Nanobody design against the manganese transport regulator

The target is the manganese transport regulator from Bacillota: MRHNRSSEDYLETILILSKKLPVVRSIDIATELNFSKPSVSVAMKHLRENECIEVNPSGFITLTKKGKEIANSVYERHQVLSDWLISLGVDPKIATEDACEMEHQISDESFQAMKRFIHEHSS

The starting nanobody, numbered sequentially rather than by an antibody scheme, is: QVQLVESGGGLVQSGDSLRLSCTASGRDFSDLEMGWYRQAPGKRRELVADIFPGGPTIYADSVKGRFTISRDNTKDTVYLQMNSLKPEDTAVYYCNADDWDEDEEYWGKGTQVTVSS

In silico complex, binder last:
């Protein structure tokens, strides 16, 4: 498992877009992330080779079970941290950006400890 | 095979709240991705809210802040709490389940929600 931060962000983006769009294509991902289409194309090849996505003959991208599980884990981390910051009074746009940075910087052990604290003290 | 039974629809007035429920049977509920979609007359079916295994959620922009999806894995039930209802929320609301293991998607029969001004 050699998925870096970029791979995880791509998988999360595909998961979210799949709920908003009837189909997901490389251009949708490039637009959402503001990345070049060649960079996205390279990333999609990597994700397909790692069995995280499938691409049909029409170019439509779907997540495999493996890809969905990775995307789901990343999305949970971002959402828990973002929602917590918002509950503390942070502007939603700032909270989303900061949650992404925090997630990049903390270990899973630290995240799980924070999640337990947040759940125990939410009201 | 998963079977989904929705309940809780009805006629309400603008500003009211309503809670939809959907009970699933036939598979381990905790492993299912659950969601609510809606379809108004003459419109295509659209996502309202989705809740993933483990609890992350997605909401349509039009309902953020007003609707809340939640699940109770001990009752095999997903809920949609709809607050501050508006006439544009009028639609048939469908429960959806996505079984990642079987790569199968299931739909309920729908429950009507009508919001009068």

Every structure and outcome here reflects how a prediction model sees the interface, and none is a laboratory measurement.

The first mutant is P56R, in the binder's CDR2, where Pro56 rests against the target's Tyr75 and Glu76. By the model, it is far less likely to bind than the baseline, which is the best design so far and at this point the starting sequence. No reliable binding geometry emerges. Arginine could in principle pair with Glu76, but the loop probably depends on proline's compact ring and restricted backbone.

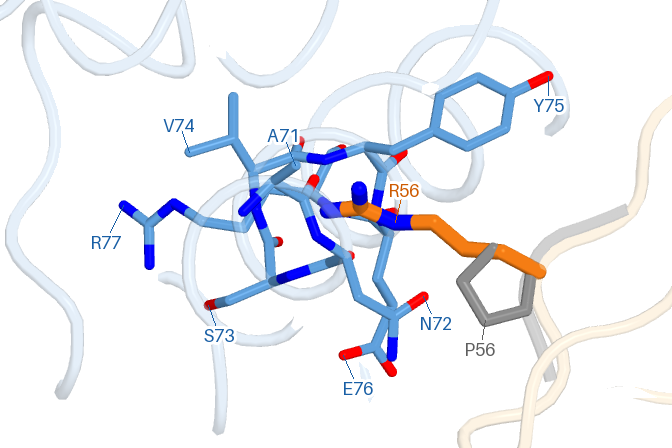
P56R overlaid on the baseline's pose near Tyr75 and Glu76, with the old side chain gray, the new one orange and target residues blue. In every panel, a dashed line is a polar contact in that particular model; the text counts only contacts that most of the models share.

I58R changes a CDR2 isoleucine that lies against the target's Ile16, Lys19 and Tyr75. The substitution is predicted to be very harmful, and the model cannot place the nanobody with confidence. A likely cause is that it puts a long, positive side chain on a largely hydrophobic patch, next to the positive Lys19.

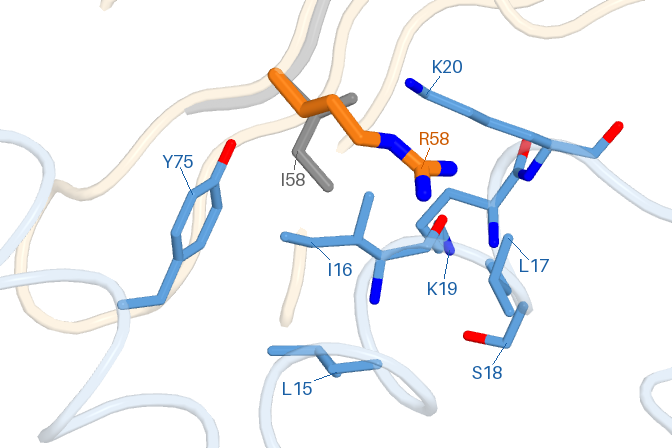
I58R overlaid on the baseline's pose, with the target's Ile16, Lys19 and Tyr75.

P53T replaces the other CDR2 proline, whose backbone makes a hydrogen bond to the target's Asn72. This mutant is expected to be a much weaker binder, and its position on the target is uncertain. Threonine can make backbone hydrogen bonds too, so the loss may lie in the loop shape that proline imposes.

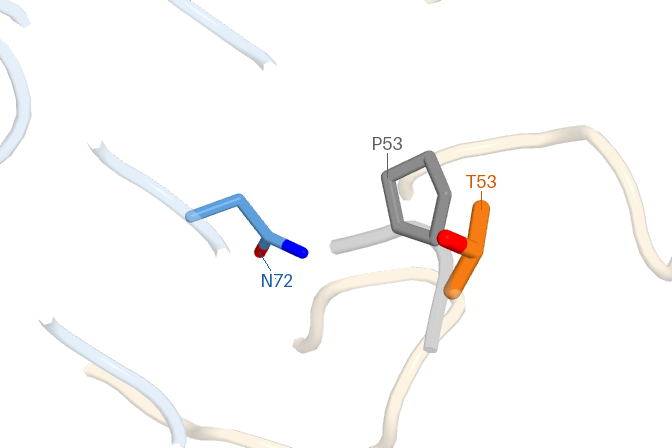
P53T beside the target's Asn72.

In CDR3, D98K reverses the charge of an aspartate that only grazes the target's Lys68. The result is far inferior by the score, with no dependable model of the complex. Slight as the original contact is, the negative charge may matter near the target's Lys68 and Lys19, both of which would repel a lysine.

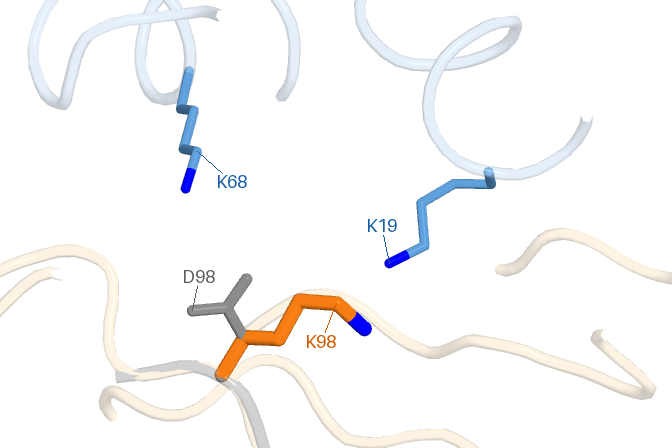
D98K overlaid on the baseline's pose, with the target's Lys19 and Lys68.

P56Y puts an aromatic ring in place of the proline that meets the target's Tyr75 and Glu76. It is predicted to destabilize the complex severely. The model offers no trustworthy arrangement, and so no evidence of stacking with Tyr75. As with arginine, a freer backbone is a plausible cause.

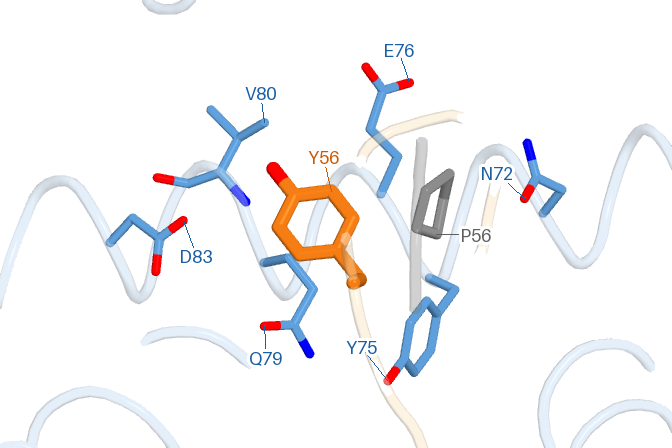
P56Y near the target's Asn72, Tyr75, Glu76 and Gln79.

Next door in CDR2, Thr57 makes backbone hydrogen bonds to the target's Tyr75 and Gln79, and its side chain also bonds to Gln79. The substitution T57E makes binding much less likely, by the model, and leaves the docking unresolved. Glutamate adds charge and lacks threonine's branch close to the backbone, and either change could disturb a stretch that approaches the target so closely.

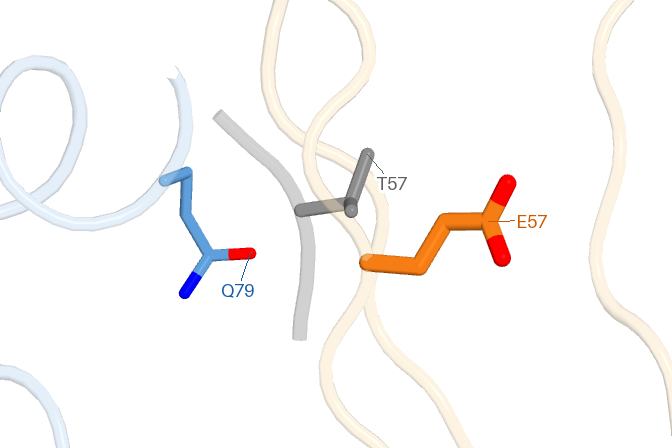
T57E beside the target's Gln79.

D98N swaps the binder aspartate at the edge of the target's Lys68 for its neutral amide. A much weaker binder is expected, and no convincing complex forms in the prediction. Because asparagine is almost the same size as aspartate, this suggests that losing the negative charge is damaging even without the repulsion a lysine would bring.

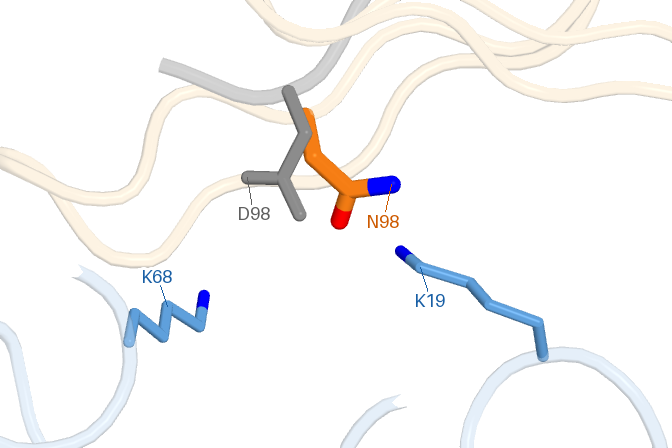
D98N with the target's Lys19 and Lys68.

P56T tries a small polar residue where the binder's proline touches the target's Tyr75 and Glu76. By the score it is far inferior to the baseline, and the nanobody finds no settled position. Excess bulk is a poor explanation for threonine, which points toward the proline ring itself as the useful feature.

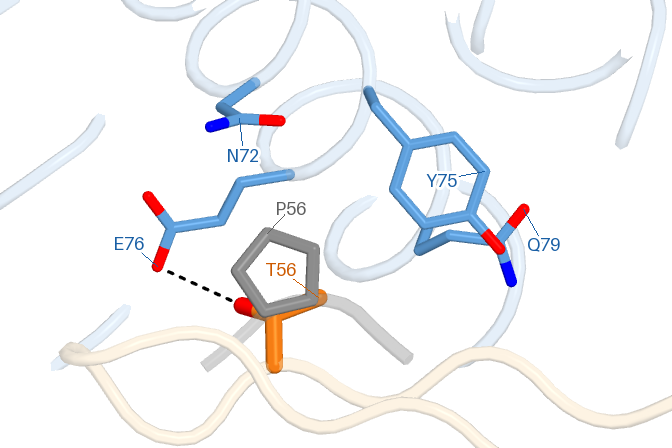
P56T near the target's Asn72, Tyr75, Glu76 and Gln79.

D50Q alters a CDR2 aspartate that lies against the target's Lys19 and forms a salt bridge with it. The prediction is that this is highly harmful, and the resulting structure is too uncertain to show new contacts. Glutamine is both neutral and longer, so the cost could come from charge, from fit or from both.

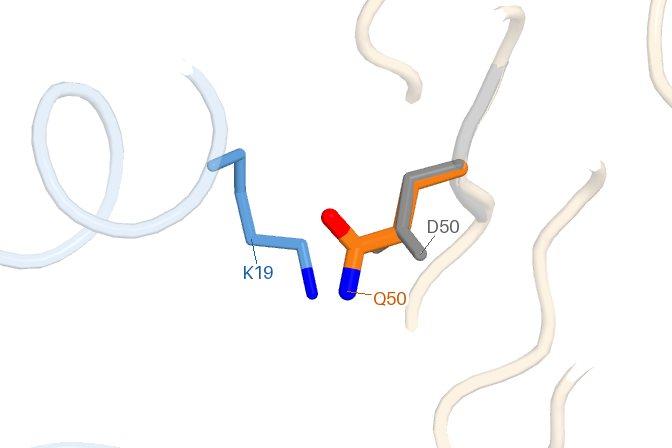
D50Q overlaid on the baseline's pose beside the target's Lys19.

P56L places an aliphatic side chain at the binder position facing the target's Tyr75 and Glu76. The complex is predicted to be strongly destabilized, and its geometry is unreliable. Leucine is nonpolar like proline, so hydrophobicity alone does not seem to be enough here.

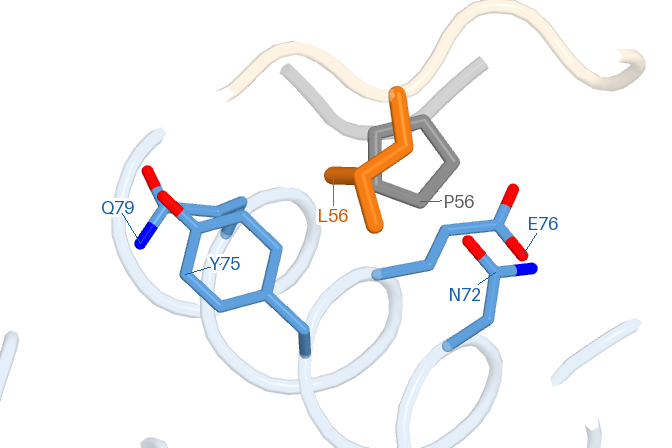
P56L near the target's Asn72, Tyr75, Glu76 and Gln79.

F52A trims away the CDR2 aromatic ring that contacts the target's Leu15, Lys19 and Tyr75. The model considers this mutant far less likely to bind and gives it no clear placement. A methyl group is probably too small to cover the nonpolar surface there.

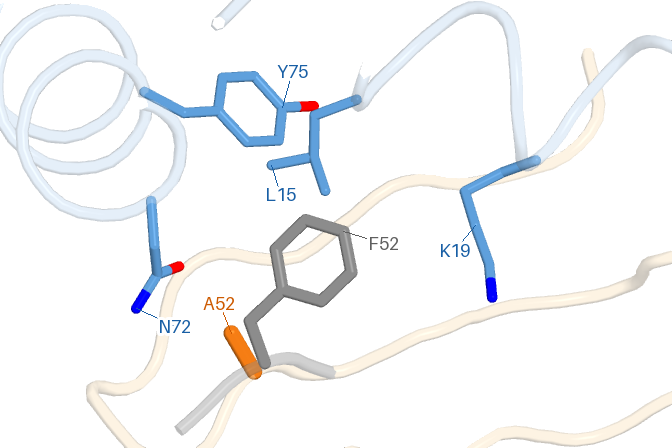
F52A overlaid on the baseline's pose, with the target's Leu15, Lys19, Asn72 and Tyr75.

F52L exchanges the same ring, on the target's Leu15, Lys19 and Tyr75, for a branched aliphatic group. This mutant is expected to be a stronger binder and becomes the baseline. Leu52 keeps the contacts with Leu15 and Tyr75, leaves Lys19 and reaches the target's Asn72. Elsewhere, the binder's Asp50 loses its salt bridge to Lys19, and Ile58 no longer touches that lysine. The contacts alone do not explain the gain, though leucine may fit more easily than a flat ring while supplying the bulk that alanine lacks.

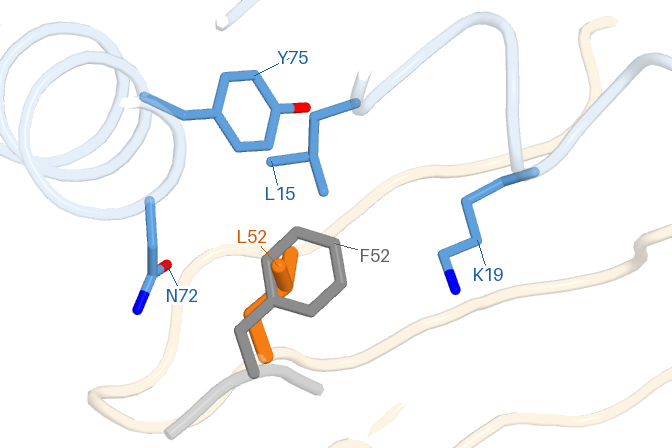
F52L with the target's Leu15, Lys19, Asn72 and Tyr75.

On this baseline, W100F shrinks a CDR3 tryptophan that lies across the target's Lys68, Glu69 and Asn72. The substitution is predicted to be very harmful, leaving the model unsure where the nanobody sits. The single ring may be too small to span those residues as the indole does.

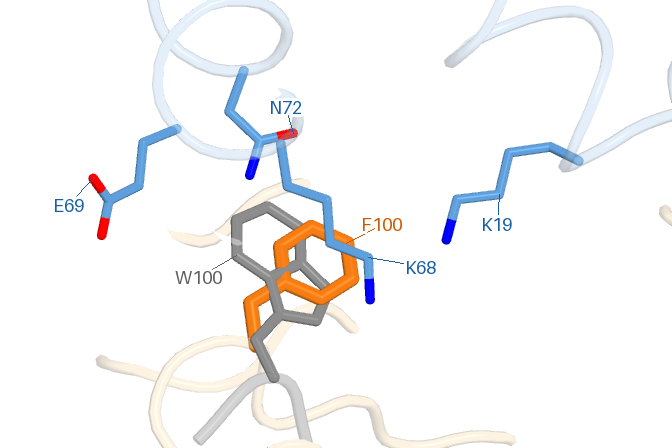
W100F with the target's Lys68, Glu69 and Asn72.

T57I removes the hydroxyl from the binder threonine, which bonds to the target's Gln79 through its side chain and to Tyr75 and Gln79 through its backbone. It is predicted to be harmless, scoring about the same as the baseline, and is not carried forward. Ile57 keeps both backbone hydrogen bonds and loses only the side-chain one. The hydroxyl therefore looks dispensable, and what threonine and isoleucine share, unlike glutamate, is a neutral side chain branched near the backbone.

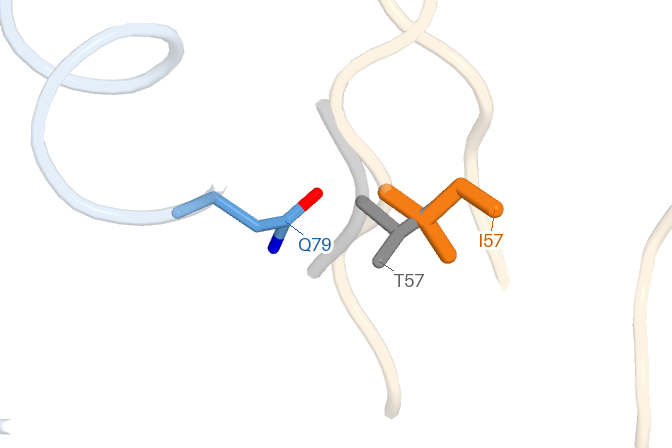
T57I beside the target's Gln79.

I58W enlarges the binder isoleucine that now rests on the target's Ile16 and Tyr75. By the model, binding becomes much less likely, and no credible docking is found. Tryptophan is hydrophobic, so taken with the arginine mutant this suggests that the space is too tight for a large side chain.

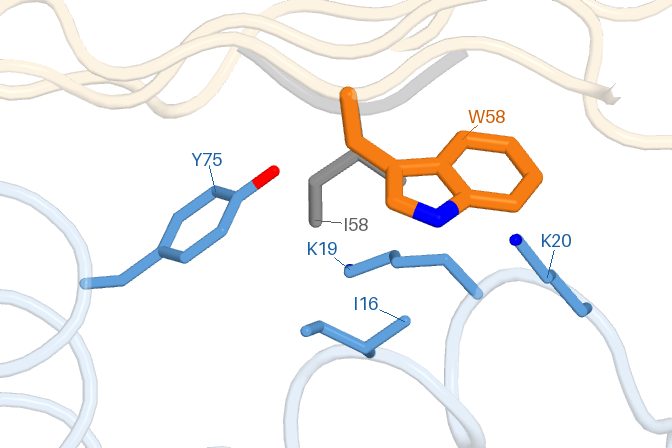
I58W overlaid on the baseline's pose, with the target's Ile16, Lys19 and Tyr75.

P56L is tried again, now alongside Leu52, with the proline still against the target's Tyr75 and Glu76. The mutant is far inferior by the score. This time the structure can be read: Leu56 touches Tyr75 but not Glu76, and the loop's contacts shift. The binder's Pro53 trades its hydrogen bond to the target's Asn72 for a simple contact, Gly54 bonds to Asn72 instead, and Ile58 regains the target's Lys19. Meanwhile Leu52 loses its contact with Tyr75, and Thr57 its backbone bond to that tyrosine. These changes support the idea that Pro56 holds CDR2 in register along the target helix.

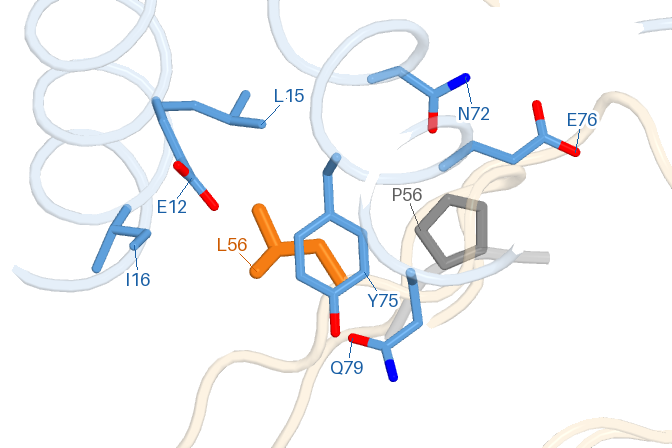
P56L with the target's Asn72, Tyr75, Glu76 and Gln79.

E33D shortens a CDR1 glutamate that forms a salt bridge with the target's Lys19. The substitution is predicted to be helpful and joins F52L in the baseline. Asp33 keeps the salt bridge, and the binder's Asp50 recovers its own to the same lysine. The shorter side chain may let both carboxylates reach Lys19 together. That apparently outweighs two costs: Leu52 loses contact with the target's Leu15, and the binder's Asp101 comes close to the like-charged Glu69 of the target.

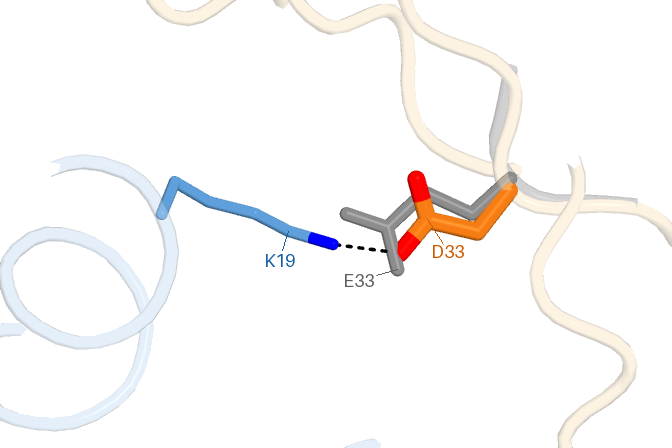
E33D beside the target's Lys19.

D50E lengthens the other binder aspartate that lies against the target's Lys19 and pairs with it. A much weaker binder is expected, and the placement is again in doubt. The charge is preserved, so the extra methylene is the likely problem, and it is a feature shared with the glutamine tried earlier.

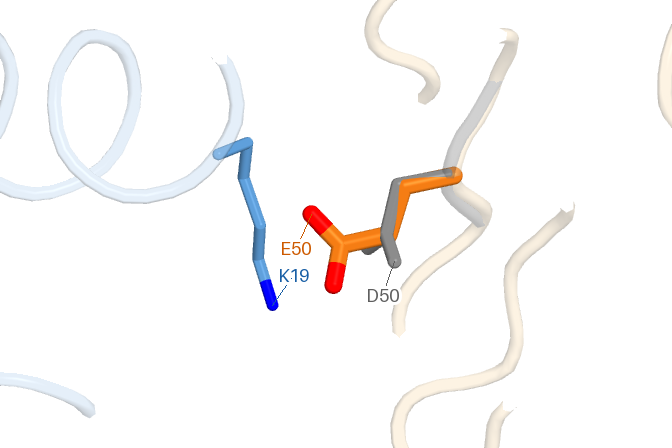
D50E overlaid on the baseline's pose beside the target's Lys19.

P53N puts an amide side chain at the binder proline whose backbone bonds to the target's Asn72. The model predicts a large destabilization and yields no firm structure. As with threonine, a polar side chain does not seem to make up for the lost backbone constraint.

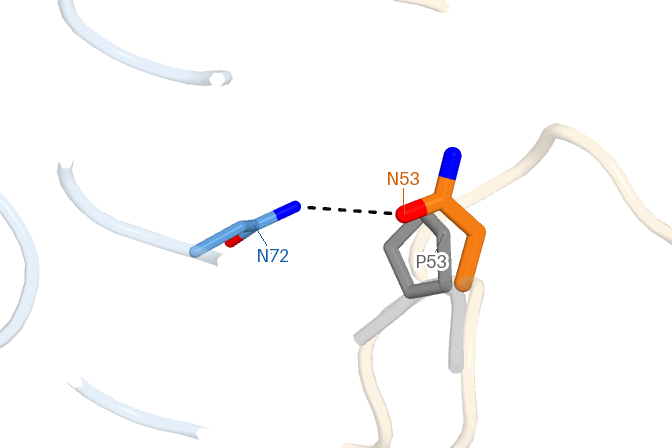
P53N beside the target's Asn72.

The best design overall is E33D/F52L, which is far superior to the start by the score, although confidence in its predicted interface is only moderate. Its sequence is: QVQLVESGGGLVQSGDSLRLSCTASGRDFSDLDMGWYRQAPGKRRELVADILPGGPTIYADSVKGRFTISRDNTKDTVYLQMNSLKPEDTAVYYCNADDWDEDEEYWGKGTQVTVSS

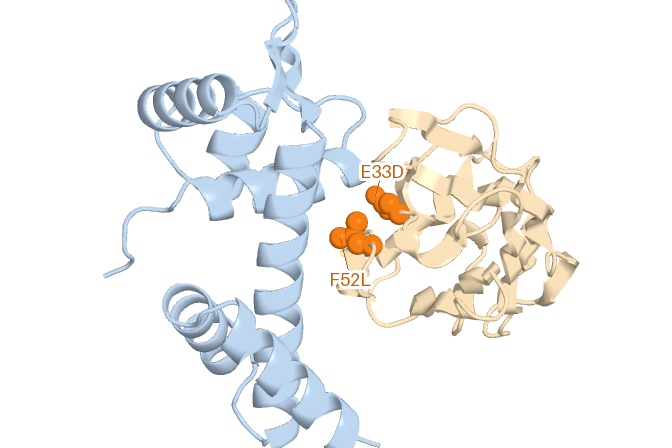
The final complex, with the target pale blue, the binder pale orange and the side chains changed from the start as orange spheres.

The predictions favor a binder that meets this target's lysines with negative charge. The target's Lys19 is best served by short aspartates at binder positions 33 and 50, with the framework's Leu47 lying against it. In the final model, the binder's Asp98 pairs with the target's Lys68, Asp101 with Lys65 and Asp61 with Lys20. Of these three only Asp98 was varied, and the model disfavors both neutralizing and reversing its charge.

Around the target's Tyr75, the predictions favor medium-sized aliphatic side chains, namely leucine at binder position 52 and isoleucine at 58, with prolines at 53 and 56 apparently shaping the loop. Position 57 bonds to the target's Tyr75 and Gln79 through its backbone and accepts either threonine or isoleucine. Position 100 prefers the broad ring of tryptophan over the target's Lys68, Glu69 and Asn72. By the model, the changes to avoid are replacing either CDR2 proline, lengthening Asp50, shrinking position 52 to alanine or 100 to phenylalanine, adding glutamate at 57 and putting a large side chain at 58.